# A helical minibinder on the strand face of a DUF2283 protein

The surface covered by this binder was a largely hydrophobic stretch of β-strands, bordered by a short helix and several loops. It belonged to the target, a bacterial DUF2283 domain-containing protein.

Target sequence: MNIAYFKDMDSLYVEISPENPARSWEAHEGIVLNLSEDGRVVGIEIEKASQATNLDILKIGGFPGQIEIIDKNTSGSTH

Starting binder, 88 residues: SRRERIRIILEIIEILIDIIEMLVDRLENEPLSLEQRYGMKFIARVLLRAVEILMVKAGGAGQFKGRVRELRRQYKELSEATEEIRRQ

All structures and effects on binding described here were computed predictions, plausible perhaps, but never measured.

The binder's first helix lay across target Trp25, Leu33, Val41 and Ile44. Its second helix covered target Tyr5, Leu12 and Ile46, passed the short helix around target Ala52, and reached target His28. Each step altered the baseline, the best design up to that point, and its changes were kept only if it ranked better.

## Along the strands and the short helix

Step 1 made the changes Phe42→Thr/Glu83→Trp. Binder Phe42 had nestled against target Tyr5, Ala49, Ser50 and Thr53, while Glu83, on the binder's third helix, had no lasting contact. The predicted effect was strongly negative, and the binder could not be placed reliably. A small, polar threonine probably could not replace the phenyl ring, although the tryptophan may also have contributed.

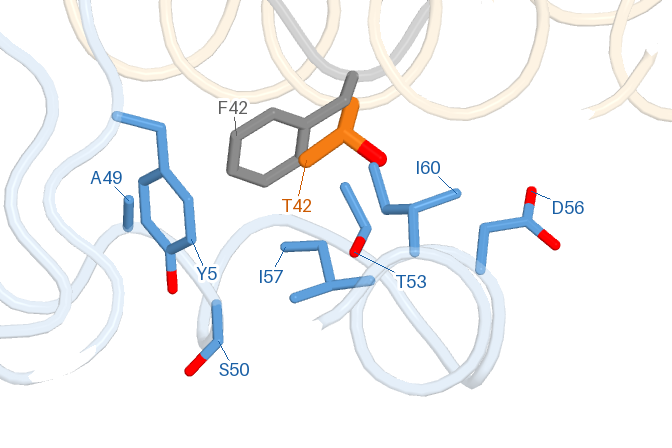
Phe42→Thr near target Tyr5, Ala49, Ser50 and Thr53, with the old side chain gray, the new one orange and target residues blue. Only one of the repeated predictions is pictured each time, with dashes for its possible hydrogen bonds; a bond that most other predictions lack is treated as absent in the text.

Step 2 tried Ile9→Trp/Arg45→His. Binder Ile9 had leaned on target Trp25, and binder Arg45 had lain against target Ala52 and Thr53, hydrogen-bonding to the alanine's backbone. This variant ranked far worse, with no dependable bound arrangement. The bulky indole may have crowded target Trp25, but its effect could not be separated from the histidine's.

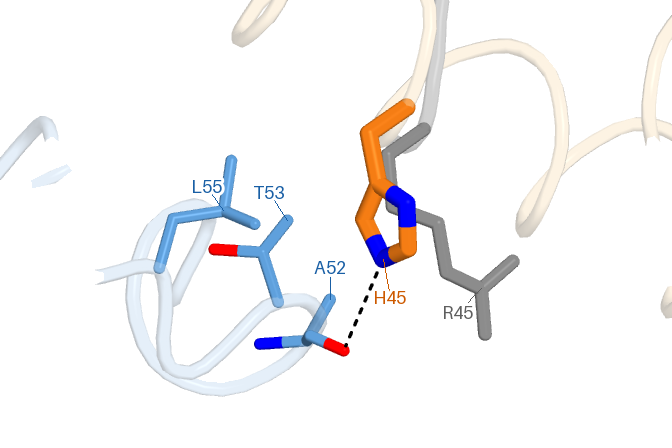
Arg45→His beside target Ala52, Thr53 and Leu55.

Step 3 combined Arg45→Ala/Lys57→Glu. The arginine had hydrogen-bonded to the backbone of target Ala52, and the lysine to that of target Ala27 while resting on target His28. The pair came out ahead in the prediction and became the baseline. Binder Ala45 only grazed target Ala52 and Thr53, whereas binder Glu57 lay against target His28 and hydrogen-bonded to it. A carboxylate is a good partner for histidine, which may explain the gain. The arginine's bond was evidently dispensable in this combination.

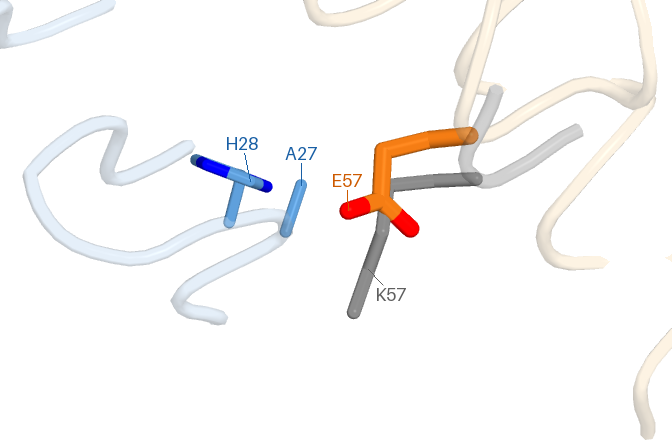
Lys57→Glu beside target Ala27 and His28.

Step 4, Arg26→Met/Lys41→Leu, replaced binder residues that had no consistent contact with the target. It ranked better, and both changes were carried forward. Binder Met26 still had no partner, and binder Leu41 merely brushed target Leu55, so the contacts did not explain the improvement.

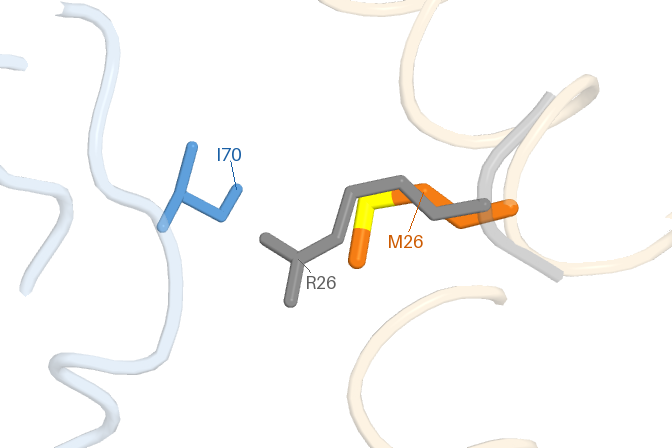
Arg26→Met, shown with target Ile70.

Step 5 introduced Ala45→Gln/Glu57→Leu. The alanine had skimmed the target's short helix, and the glutamate had hydrogen-bonded to target His28. The variant fell far behind in the prediction. Binder Gln45 restored the backbone bond to target Ala52, but binder Leu57 scarcely reached target Ala27 and His28. Binder Met22 gained target Ile69, while binder Phe42, Val46 and Arg49 all lost interactions. Removing the histidine's polar partner was a plausible cause, though the glutamine could also have disturbed the fit.

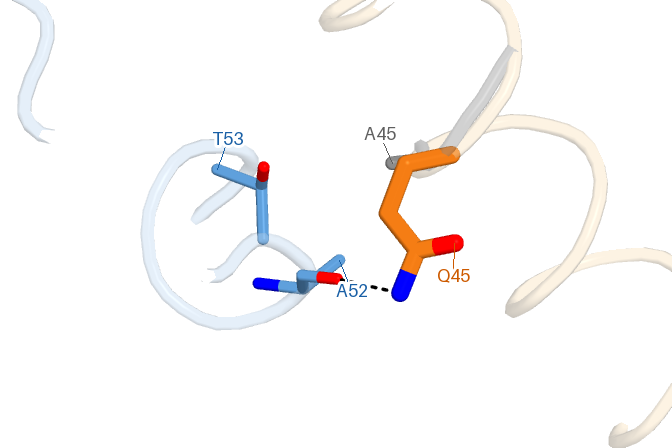
Ala45→Gln next to target Ala52 and Thr53.

In step 6 the changes were Met40→Ile/Arg49→Tyr. Binder Met40 had no regular partner, whereas binder Arg49 had touched target Ala52 and hydrogen-bonded to the backbone of target Glu47 and Lys48. The predicted effect was negative. Binder Ile40 remained unengaged, and the tyrosine kept only the contact with target Ala52. The binder also shifted, drawing its Val46 away from that alanine. A rigid phenol probably could not reach the backbone carbonyls as arginine had.

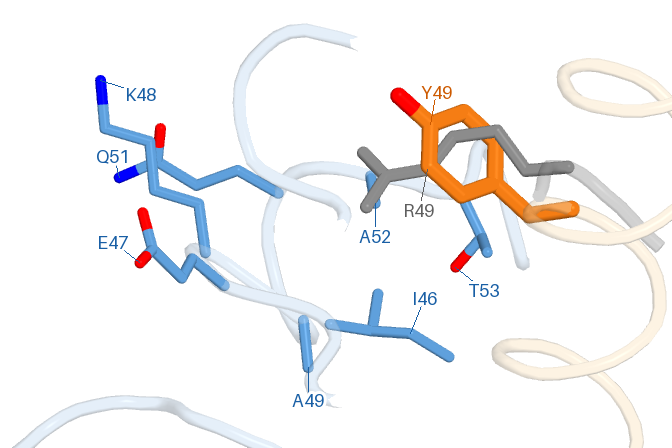
Arg49→Tyr alongside target Glu47, Lys48 and Ala52.

## The loops and the patch around target Tyr5

Step 7 tested Met22→Trp/Tyr38→Val. The methionine had touched target Ile70, and the tyrosine target Ile57 and Ile60. The ranking was essentially unchanged, so the baseline stayed. Binder Trp22 found no stable contact, and binder Val38 only grazed target Ile57, suggesting that these loop contacts contributed little.

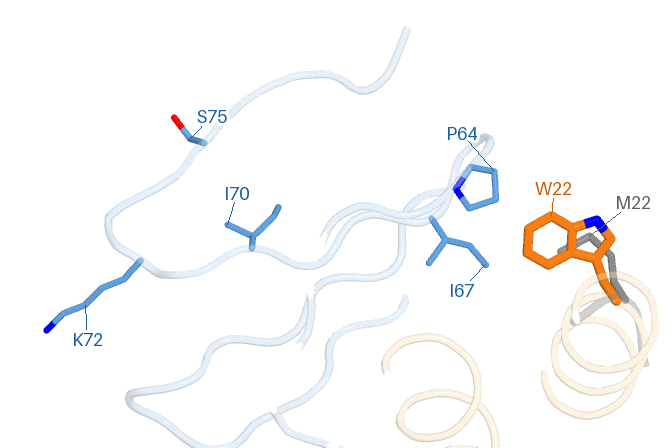
Met22→Trp near target Pro64, Ile67, Ile70 and Lys72.

Step 8 paired Phe42→Ile/Ile53→Tyr. In the baseline, binder Phe42 sat among target Tyr5, Ala49, Ser50, Thr53, Ile57 and Phe63, and binder Ile53 met target His28 and Ile31. The result ranked far worse. Binder Tyr53 kept the same partners, but binder Ile42 touched only target Leu55 and Phe63, and binder Leu47 lost target Leu12. Hydrophobicity alone seemed insufficient at position 42, although the added bulk at 53 may have mattered too.

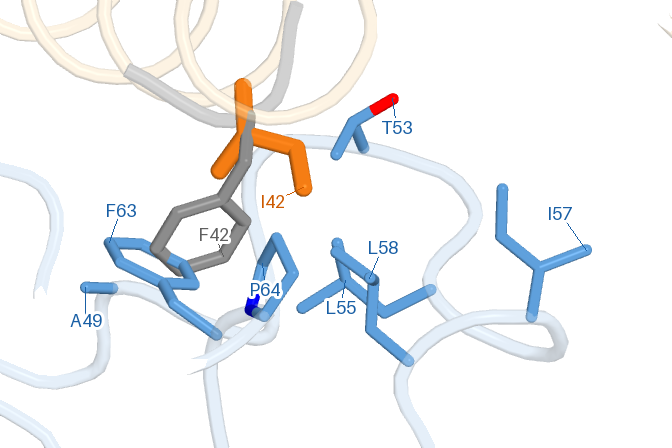
Phe42→Ile among target Ala49, Thr53, Leu55 and Phe63.

Step 9, Phe42→Trp/Glu57→Asn, altered the ring beside target Tyr5 and the partner of target His28. It came out far behind in the prediction. Binder Trp42 contacted target Tyr5, Ala49 and Ile67 and bonded to the alanine's backbone, while binder Asn57 kept a hydrogen bond to the histidine. However, the binder moved, and its Leu47 left target Leu12. The larger ring may have levered the helix out of place, and losing the glutamate's charge may have added to the cost.

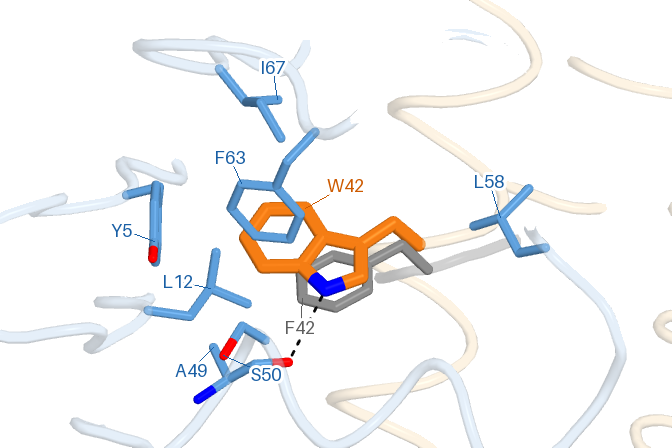
Phe42→Trp among target Tyr5, Leu12, Ala49 and Ile67.

## Around target Ile46 and Lys48

Step 10 brought Arg49→Lys/Glu57→Ile. The arginine had bonded to the backbone of target Glu47 and Lys48, and the glutamate to target His28. This design ranked worse. Binder Lys49 still touched target Ala52, and binder Ile57 still touched target His28, but the hydrogen bonds were gone. Either loss could have been responsible. Positive charge alone did not reproduce arginine's interactions.

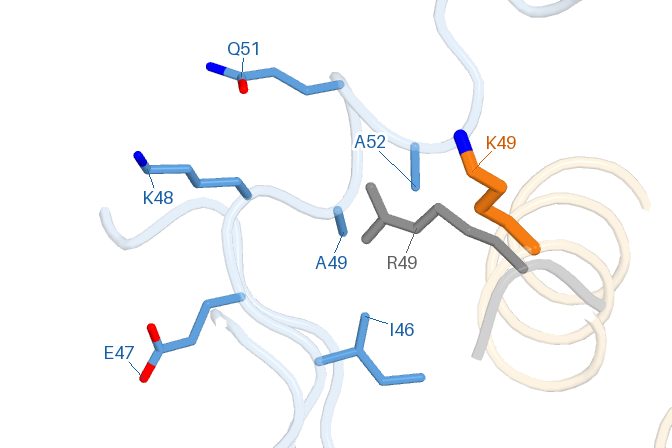
Arg49→Lys near target Glu47, Lys48 and Ala52.

Step 11 applied Glu35→Lys/Val46→Tyr. Binder Glu35 had skimmed target Gly62, Phe63 and Pro64, while binder Val46 had fitted among target Leu12, Ile46, Ala49 and Ala52. The predicted effect was strongly negative. Binder Lys35 formed a salt bridge with target Asp56, and binder Tyr46 reached target Tyr5 and bonded to the backbone of target Asp10, Ile46 and Ala49. Yet the binder was displaced, and its Phe42 lost target Ser50. Tyrosine was probably too large for the valine's niche, whatever new bonds it made.

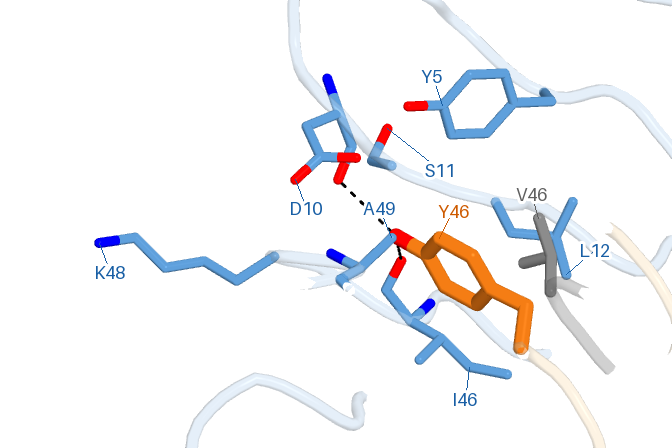
Val46→Tyr among target Tyr5, Asp10, Leu12, Ile46 and Ala49.

Step 12 used Tyr38→Gln/Arg49→Tyr, replacing the ring on target Ile57 and Ile60 and the side chain bonded to target Glu47 and Lys48. It came out behind in the prediction. Binder Gln38 just brushed target Gly61, and binder Tyr49 rested on target Ala52 and Leu55 without hydrogen bonds. As in steps 6 and 10, a decline accompanied the arginine's removal, making that the likelier cause.

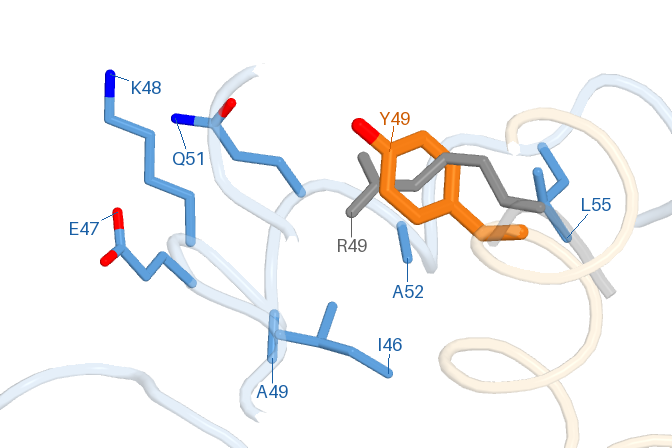
Arg49→Tyr with target Glu47, Lys48, Ala52 and Leu55.

## The loop at target Phe63 and the strands under the first helix

Step 13 changed neighbours, Tyr38→Gly/Gly39→Tyr. The tyrosine had covered target Ile57 and Ile60, and the glycine had lightly touched target Phe63 and Ile67. The predicted effect was about neutral, and neither change was kept. Binder Gly38 retained only faint contact, while binder Tyr39 met target Tyr5, Phe63, Pro64 and Ile67 and bonded to the backbone of target Gly65. Binder Met22 also gained target Ile69. Perhaps glycine's poor helix-forming tendency offset these additions, or they were worth little.

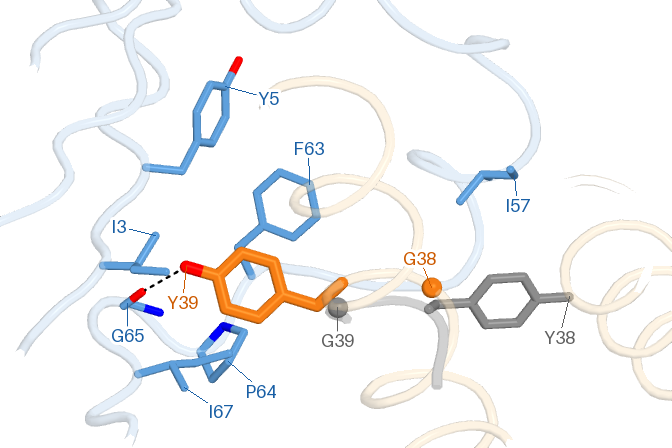
Tyr38→Gly/Gly39→Tyr near target Tyr5, Ile57, Phe63, Gly65 and Ile67.

Step 14 consisted of Ile19→Val/Met40→Arg. The isoleucine had touched target Met1, and the methionine had no persistent contact. The variant ranked about level, leaving the baseline in place. Binder Val19 still reached target Met1 and binder Arg40 stayed unengaged, which probably explained the tolerance.

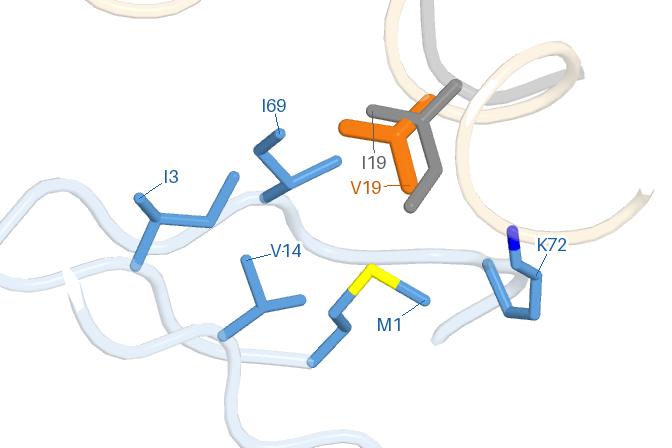
Ile19→Val near target Met1, Ile3 and Val14.

Step 15 examined Leu16→Lys/Gly39→Arg. Binder Leu16 had rested on target Ile44, and binder Gly39 had grazed target Phe63 and Ile67. The design ranked far worse and gave no trustworthy placement. Both changes put charge beside hydrophobic surface, where the cost of shedding water could have made either harmful.

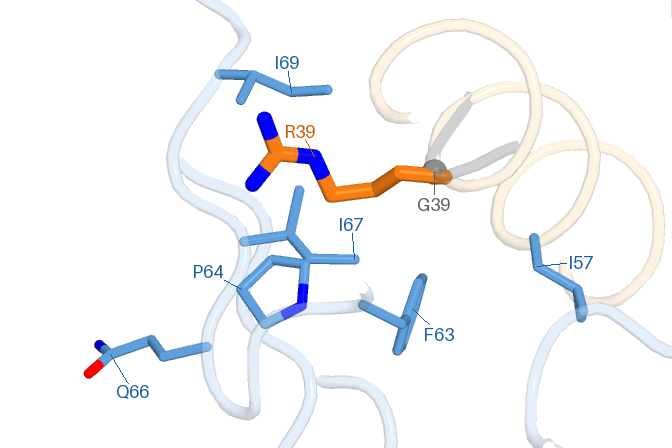
Gly39→Arg, with the variant overlaid on the earlier design's pose, near target Phe63, Pro64 and Ile67.

Step 16 made the changes Ile12→Ala/Tyr38→Gln. Binder Ile12 had pressed against target Leu33, Val41 and Ile44, and binder Tyr38 against target Ile57 and Ile60. The predicted effect was positive, and both were kept. Binder Ala12 retained target Leu33, and binder Gln38 retained target Ile60. Nearby, binder Arg7 gained a hydrogen bond to the backbone of target Gly39, while binder Glu11 settled against target Val41 and bonded to its backbone. The smaller alanine may have let the first helix lie closer, though neither change was tested alone.

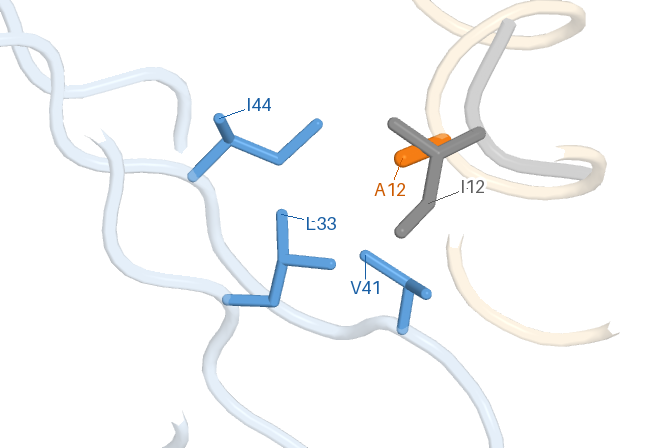
Ile12→Ala facing target Leu33, Val41 and Ile44.

## The interface as a whole

The design from step 16 ranked best overall, far ahead of the start, and its interface was predicted with confidence. It carried Ile12→Ala/Arg26→Met/Tyr38→Gln/Lys41→Leu/Arg45→Ala/Lys57→Glu.

Final sequence: SRRERIRIILEAIEILIDIIEMLVDMLENEPLSLEQRQGMLFIAAVLLRAVEILMVEAGGAGQFKGRVRELRRQYKELSEATEEIRRQ

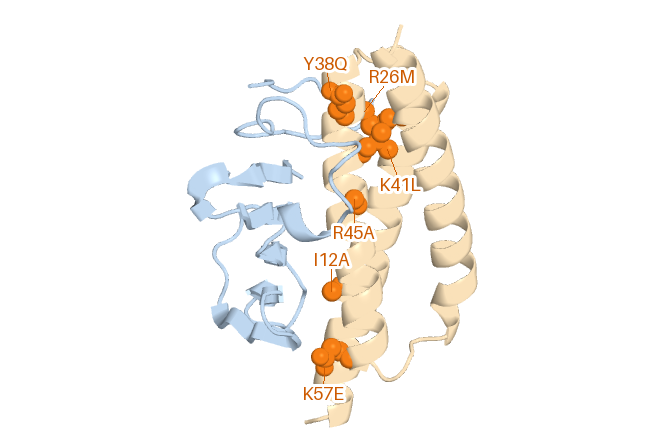
The final complex, with the target pale blue, the binder pale orange and side chains differing from the start as orange spheres.

Because changes came in pairs, preferences at single positions remained inferences. The predictions favored a closely fitted hydrophobic centre: phenylalanine at binder position 42 against target Tyr5 and Ala49, compact valine at 46 against target Leu12 and Ile46, and leucine at 16 on target Ile44. Binder Ile9 covered target Trp25, and binder Ile43, Leu47, Ile53 and Leu54 extended the nonpolar face.

Around that centre, they favored arginine at binder position 49 for the backbone near target Lys48, glutamate at 57 for target His28, and possibly a small residue at 12 that let binder Arg7 and Glu11 reach the target backbone. Binder positions 19, 22, 38 and 40 appeared more forgiving. The changes to avoid were a different size or shape at 42, large rings at 9 or 46, charge against the hydrophobic face, and loss of the hydrogen bonds at 49 and 57.